A phenylalanine on an exposed loop stood out at this site on FliW, a flagellar biosynthesis protein from an unclassified Helicobacter. Side chains from two helices of an 88-residue minibinder gathered around its ring.

Target sequence: MIFEIVSPILGFEDIKVLELKKIDDFFVNITTNNGLSWTLVNPFVLRKYSFDIPLYAQILLDMQKDSSIEVYCMVVLQNPLEDSKVNFLAPLIFNMYNKKAIQVVFSSLDYPEFAKFQPLKEFVK

Starting binder: NPRRPLSEYSQEDRILLKIMTMLLPFVIVLKREAEDPEIQQEAEAIIQELNQKLDEFRQGEISGEELFEEYQRLPERYEELFERQEAQ

Modelled complex:
């Protein structure tokens, strides 16, 4: 499934398009045109994870009240897998209806619980 | 060439790029929101070092091993600054 990036991703401002592929109930993979790929994780199966999407992101995503939204967090995979670290501070948000995607970087003042590197094992139980 | 295509990097080197990209949002937010000027200056220094080393690596001027050595302690540097911020 192919998505348009509607705001530059930090450090990779030249990426305009992502292909999203689901791996399993926990993990998805994104791939760019130039061969970069990330493993992402479904944060809602890991922890209590709730936030307000900022207005600017709602506008850029062209969100409607009935929009189908999926949220995934970047993960740096480690061996063993439970030591992998998840970035809850800067999720990728996918509008499944119109195929637009954005990275949102939250305020650590508003969401201090997202601003720590925490291993996957703290959330898998 | 100022920027090589990512497809020309090894798998290990692409993993290092992902790690560095993952760290950047944490330090940027810390710099933006810290009230202590010393924490702001330390976070800015991390951002400048990170961006400089990323550019050198993308241009082929340093190896992936050199990049890894620069970043082994970066998560700990960030966490120390974040904890100082939270203690205020």
């Amino acid at each position: 499934m192919i998505f348009e990036i509607v705001s530059p991703i930090l450090g990779f401002e030249d990426i305009k398009v992502l292909e999203l592929k689901k791996i399993d109930d926990f993990f998805v993979n994104i791939t760019t045109n130039n061969g970069l790929s990330w493993t992402l994780v479904n944060p809602f199966v890991l922890r209590k994870y709730s936030f307000d999407i900022p207005l600017y992101a709602q506008i850029l995503l062209d969100m409607q009240k009935d929009s189908s939204i999926e949220v995934y967090c970047m993960v740096v995979l480690q061996n063993p897998l439970e030591d992998s670290k998840v970035n809850f501070l800067a999720p990728l948000i996918f509008n499944m209806y119109n195929k637009k995607a954005i990275q949102v970087v939250f305020s650590s003042l508003d969401y201090p619980e997202f601003a720590k590197f925490q291993p996957l094992k703290e959330f898998v139980k | 060439n100022p920027r090589r295509p990512l497809s020309e990097y090894s798998q290990e080197d692409r993993i290092l790029l992902k790690i560095m990209t993952m760290l950047l949002p944490f330090v940027i937010v810390l710099k933006r929101e810290a009230e202590d000027p010393e924490i702001q200056q330390e976070a800015e220094a991390i951002i400048q070092e990170l961006n400089q080393k990323l550019d050198e690596f993308r241009q082929g001027e340093i190896s992936g091993e050199e990049l890894f050595e620069e970043y082994q302690r970066l998560p700990e540097r960030y966490e120390e600054l974040f904890e100082r911020q939270e203690a205020q």

That phenylalanine was the target's F117. The binder's first helix ran past it along the site, while the third helix approached its loop. Every structure and outcome here was computed, and none was tested experimentally. Each trial applied substitutions to the parent, the best design up to that point.

## Trial 1: K18F, E33L, F82Y

The binder's K18 lay against target L36, S37 and W38, hydrogen bonding to the S37 backbone. E33 hydrogen bonded to the target's S107–L109 loop, and F82 rested on target A115 and K116.

The variant's affinity was estimated to be lower than the parent's. No reliable pose emerged, but phenylalanine and leucine side chains cannot make those hydrogen bonds, a plausible cost.

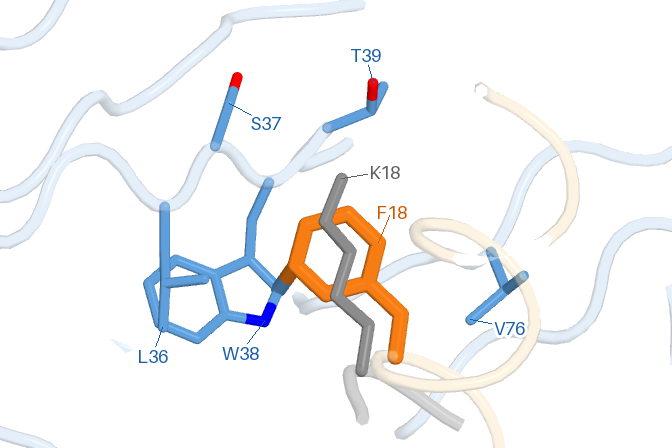
K18F near target L36, S37 and W38, with the old side chain gray, the new one orange and target residues blue. Only one of the repeated predictions is pictured each time, with dashes for its possible hydrogen bonds; the text follows the consensus of the predictions, so the two can differ.

## Trial 2: P25S, R32E, R58L

P25 sat against the target's hydrophobic L10, A90 and V105. R32 grazed target V105 and F106, and R58 hydrogen bonded to the backbone of target G11.

Predicted affinity went down, and the binder's placement was uncertain. Serine may have suited the nonpolar patch poorly, and leucine could not replace arginine's bond.

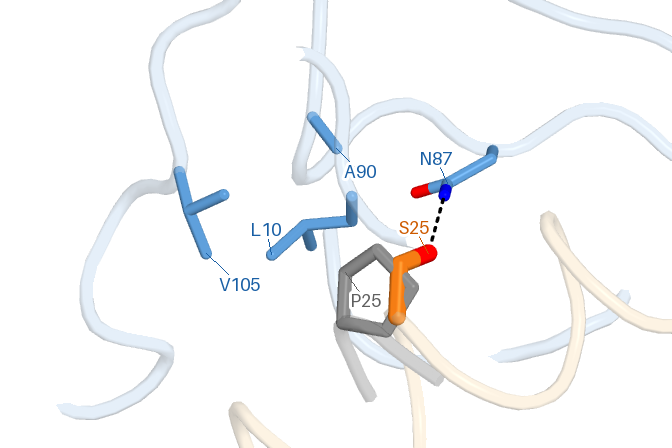
P25S beside target L10, A90 and V105.

## Trial 3: V29M, F82H, Q85E

V29 nestled against target L89, S107 and S108. F82 covered target A115 and K116, while Q85 brushed target L109.

This sequence was predicted to bind more loosely, with no dependable geometry. Methionine may have fitted valine's compact space badly, or histidine may have been too polar.

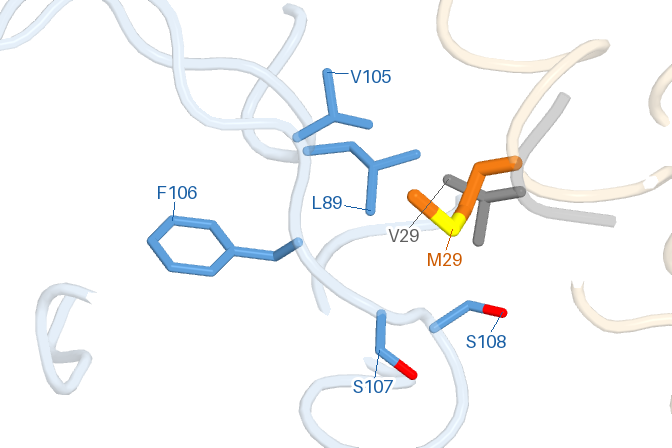
V29M near target L89, S107 and S108.

## Trial 4: S7N, V29G, R58K

S7 only skimmed target N34, whereas V29 met target L89, S107 and S108, and R58 reached the target's G11 backbone.

With these substitutions, the binder was expected to bind less strongly, and it found no clear pose. Glycine removes packing surface and destabilizes helices, and lysine keeps arginine's charge without its hydrogen-bonding geometry. Either could have mattered.

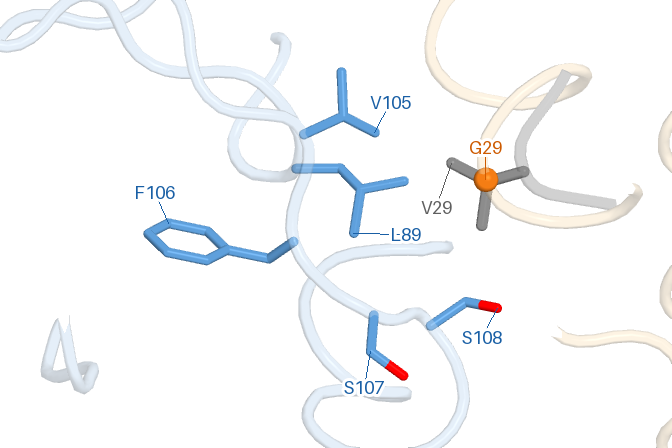
V29G beside target L89, S107 and S108.

## Trial 5: L23R, E79R, E86G

L23 leaned on target F117, which E79 touched only lightly. E86 had no lasting partner on the target.

The variant showed reduced binding in the prediction, and its contacts could not be trusted. Arginine at 23 may have disturbed the nonpolar surroundings of F117.

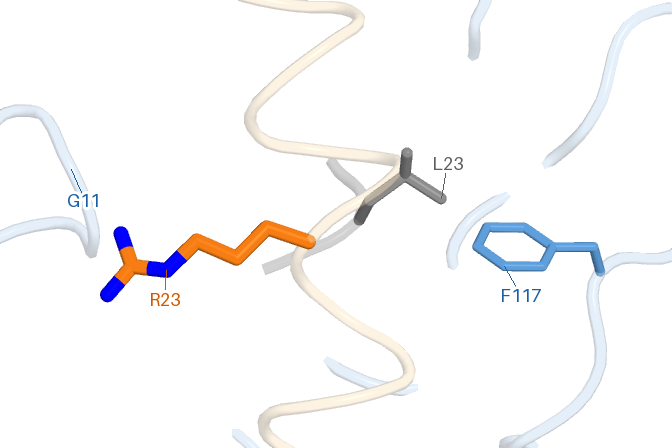
L23R near target F117, with the variant laid onto the parent's pose.

## Trial 6: L6T, M22G, F26W

L6 contacted target N34 and L36. M22 stretched over target V76, K85–N87 and F117, while F26 met target N87, L89, A115 and F117.

The substitutions appeared to make a less potent binder in the model, with no settled placement. Glycine probably left a gap at the center of the interface, though the bulkier tryptophan could also have interfered.

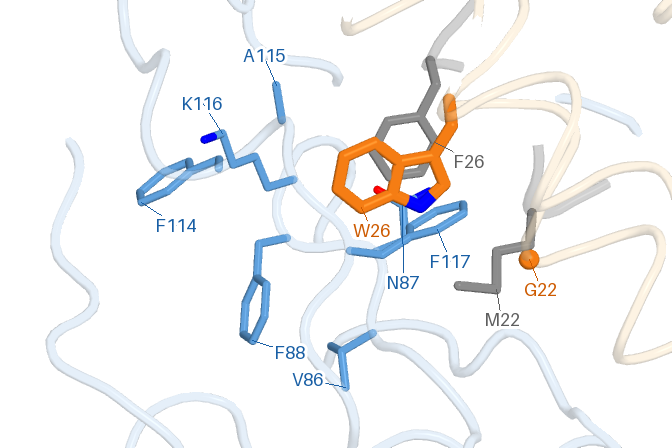
F26W and M22G among target V86, N87, A115 and F117.

## Trial 7: R3F, L23F, F82M

R3 grazed target G11, L23 lay on target F117, and F82 adjoined target A115 and K116.

Affinity was estimated to fall below the parent's, and the pose was unresolved. Positions 23 and 82 both stayed hydrophobic, so shape may have mattered as well as oiliness.

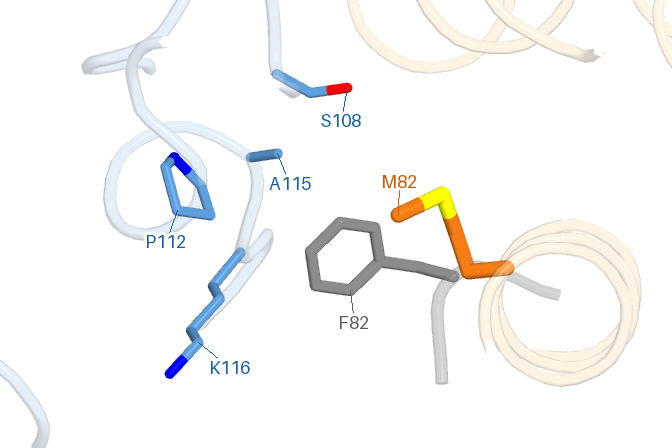
F82M near target P112, A115 and K116.

## Trial 8: M22H, E33W, Y78L

M22 occupied the middle of the site, and E33 held the target's S107–L109 loop. Y78 touched target F117 and hydrogen bonded to the backbone of target A115.

The computed affinity dropped, without a credible pose. Leucine lacks tyrosine's hydroxyl and tryptophan lacks glutamate's carboxylate, so polar anchors at both loops were probably lost.

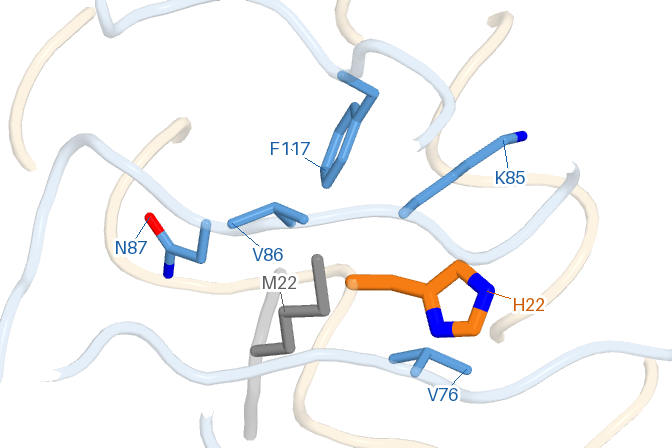
M22H near target V76, N87 and F117, with the variant laid onto the parent's pose.

## Trial 9: I19V, V29I, R58E

I19 contacted target V76, V29 adjoined target L89 and the neighboring serine pair, and R58 bonded to target G11.

The sequence was modelled as binding less tightly, in no definite orientation. The first two changes were conservative, but glutamate cannot donate a hydrogen bond as arginine does, making R58E a reasonable suspect.

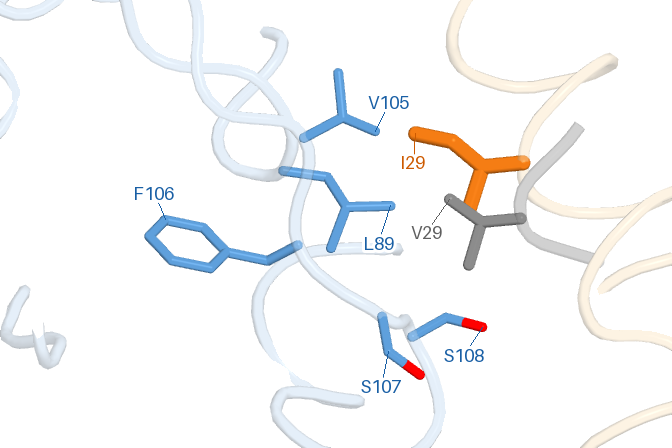
V29I beside target L89, S107 and S108.

## Trial 10: K18M, L24M, E33M

K18 bonded to the target's S37 backbone and E33 to its S107–L109 loop. L24 brushed target L10 and G11.

Edited this way, the binder was expected to hold on less strongly, and its position was unclear. Methionine roughly matches lysine and glutamate in length but lacks their charged tips, which the target's polar groups may have needed.

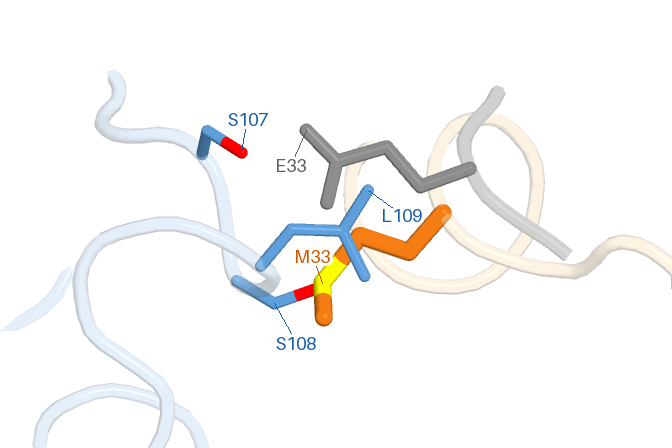
E33M near target S107, S108 and L109, with the variant laid onto the parent's pose.

## Trial 11: E33G, F82Y, E86K

E33 engaged the serines and backbone of target S107–L109, F82 lay on target A115 and K116, and E86 made no steady contact.

The variant showed weaker predicted binding and no trustworthy pose. Every replacement of E33 had now accompanied a decline, suggesting that its hydrogen bonds mattered, although it was never changed alone.

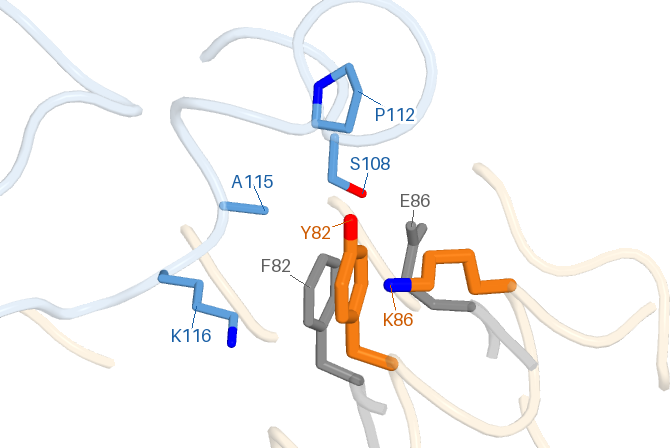
F82Y and E86K near target P112, A115 and K116.

## Trial 12: I19K, M22F, L24R

I19 and M22 both touched target V76, with M22 extending to target N87 and F117. L24 skimmed target L10 and G11.

These changes were predicted to reduce binding potency, and the complex was poorly defined. Like glycine and histidine, phenylalanine may have failed to reproduce methionine's long, flexible fit. The new charges near nonpolar surface were another possible cost.

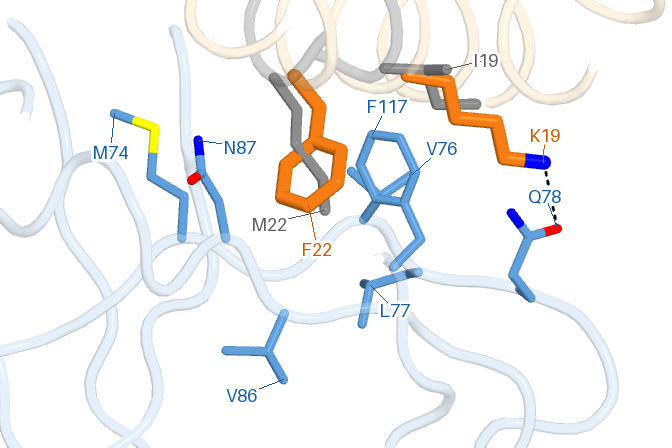
M22F and I19K near target M74, V76, N87 and F117.

## Trial 13: R14K, L23A, F26W

R14 lightly touched target G35. L23 and F26 both met target F117, and F26 also reached target N87, L89 and A115.

Estimated affinity was lower than the parent's, with no convincing arrangement. Shrinking one neighbor of F117 while enlarging another may have spoiled the fit around its ring.

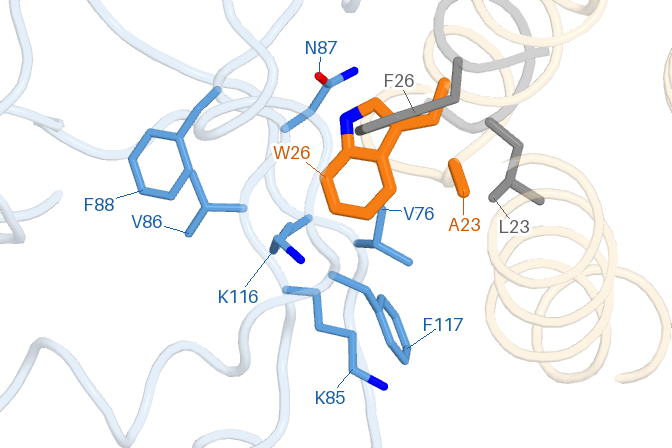
F26W and L23A near target V86, N87 and F117.

## Trial 14: L6W, L23N, E86Q

L6 rested on target N34 and L36, and L23 on target F117. E86 had no consistent contact.

Predicted affinity declined, and no firm pose was found. Charged, aromatic, small and now polar replacements of L23 had all appeared in weaker variants, hinting that leucine suited F117 particularly well.

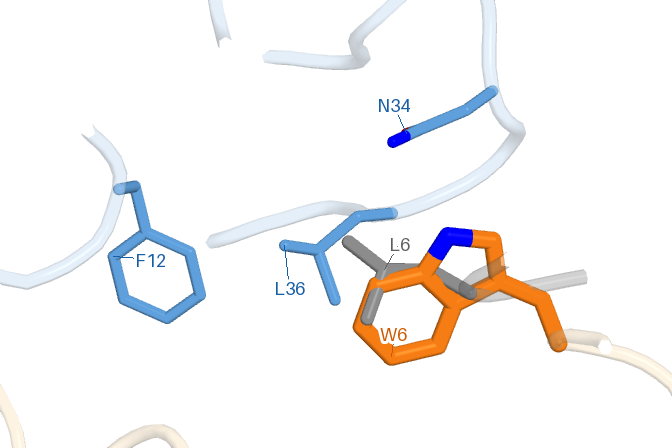
L6W beside target F12, N34 and L36.

## Trial 15: L6I, L24Y, E79N

L6 contacted target N34 and L36. L24 grazed target L10 and G11, and E79 grazed target F117.

This sequence was predicted to bind far more tightly and became the parent. N79 packed against target F117 and hydrogen bonded to its backbone. I6 kept only target L36, and Y24 just brushed target G11. Elsewhere, M22 gained target M74 and F82 gained target P112, while M22 lost its backbone bond to target N87, and K18 its packing on target L36 and S37.

Asparagine's amide can both donate and accept hydrogen bonds, which offered the likeliest explanation, but the three substitutions were not separated.

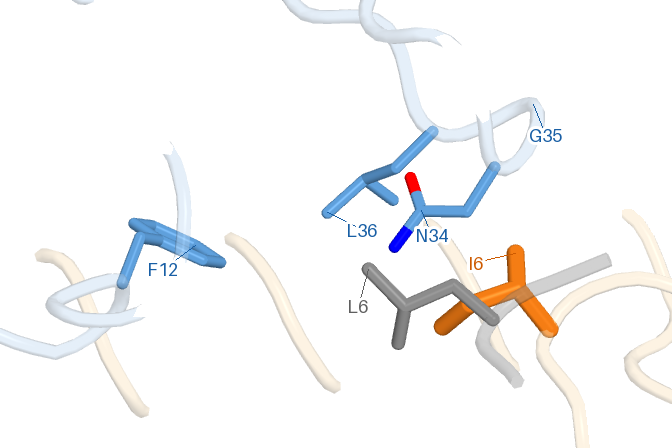
L6I near target F12, N34 and L36.

## Trial 16: I19L, T21V, E86Q

In the new parent, I19 touched target V76, T21 lay on target G11 and F12, and E86 skimmed target P112.

With these substitutions, the binder was expected to bind more strongly, and all three were carried forward. L19 reached target K85 as well as V76, while V21 and Q86 kept their predecessors' contacts. K18, Y24 and I28 gained packing on target L36, G11 and L10, respectively, and M22 lost target V76.

Leucine's different branching may have extended its reach, and swapping threonine's hydroxyl for a methyl plausibly suited the F12 ring. E86Q had also appeared in a weaker variant, so its contribution was unclear.

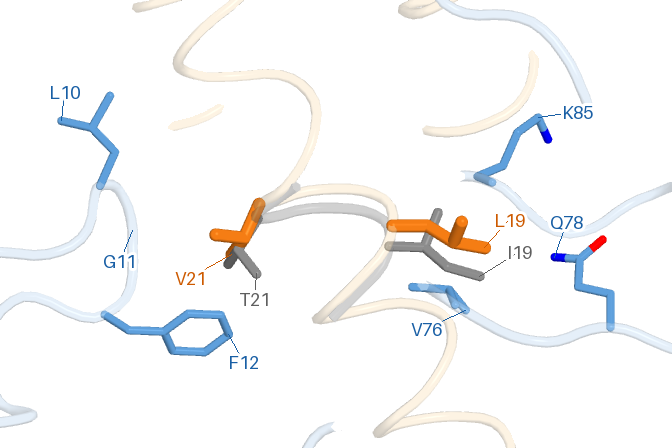
I19L and T21V near target G11, F12, V76 and K85.

## Trial 17: L19A, Y71L, N79D

L19 lay against target V76 and K85, Y71 hydrogen bonded to that same lysine, and N79 bonded to the target's F117 backbone.

The variant showed greatly reduced predicted binding, and the parent was kept. A19 retained only V76, while L71 and D79 had no steady target contact. M22 regained V76, but Y78 lost its packing on F117. Aspartate, like the original glutamate, lacks asparagine's donor group, which may explain part of the drop. Losing the contacts from 19 and 71 to K85 could also have contributed.

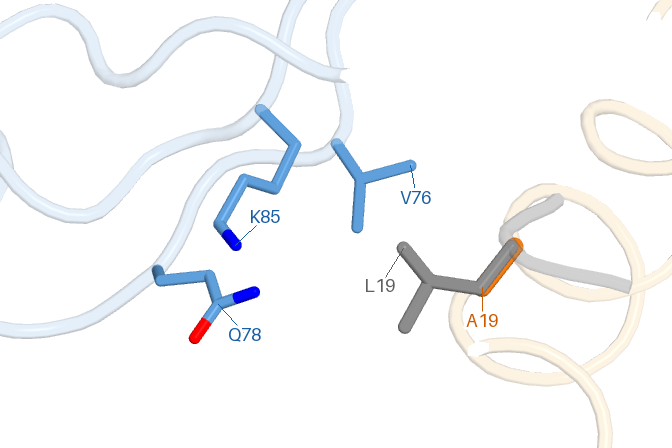
L19A beside target V76, Q78 and K85.

## What the target wants

The best design came from trial 16. It carried L6I, I19L, T21V, L24Y, E79N and E86Q, had a confidently modelled interface, and was predicted to bind far better than the start.

Final binder: NPRRPISEYSQEDRILLKLMVMLYPFVIVLKREAEDPEIQQEAEAIIQELNQKLDEFRQGEISGEELFEEYQRLPERYNELFERQQAQ

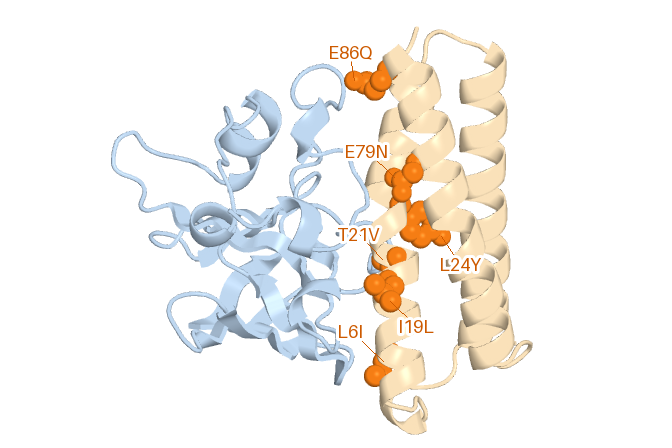
The final complex, with the target pale blue, the binder pale orange and side chains that differ from the start as orange spheres.

The predictions favored a closely fitted, mostly hydrophobic enclosure for target F117, built from the binder's M22, L23, F26, P75 and Y78. Along the first helix, they favored compact nonpolar residues: L19 against target V76 and K85, V21 against target F12, P25 against target L10, A90 and V105, and V29 against target L89. F82 covered target P112 and A115.

Around this core, they favored polar side chains that could hydrogen bond, often to the target's backbone. The binder's K18 paired with target S37, E33 with S107–L109, R58 with G11, Y71 with K85, Y78 with A115 and N79 with F117.

Because substitutions always came in groups, the lessons for individual positions remain inferences. On that basis, the predictions argued against glycine in the binding helix, resizing or charging the core residues, trading polar anchors for hydrophobic side chains, and placing an acid at position 79.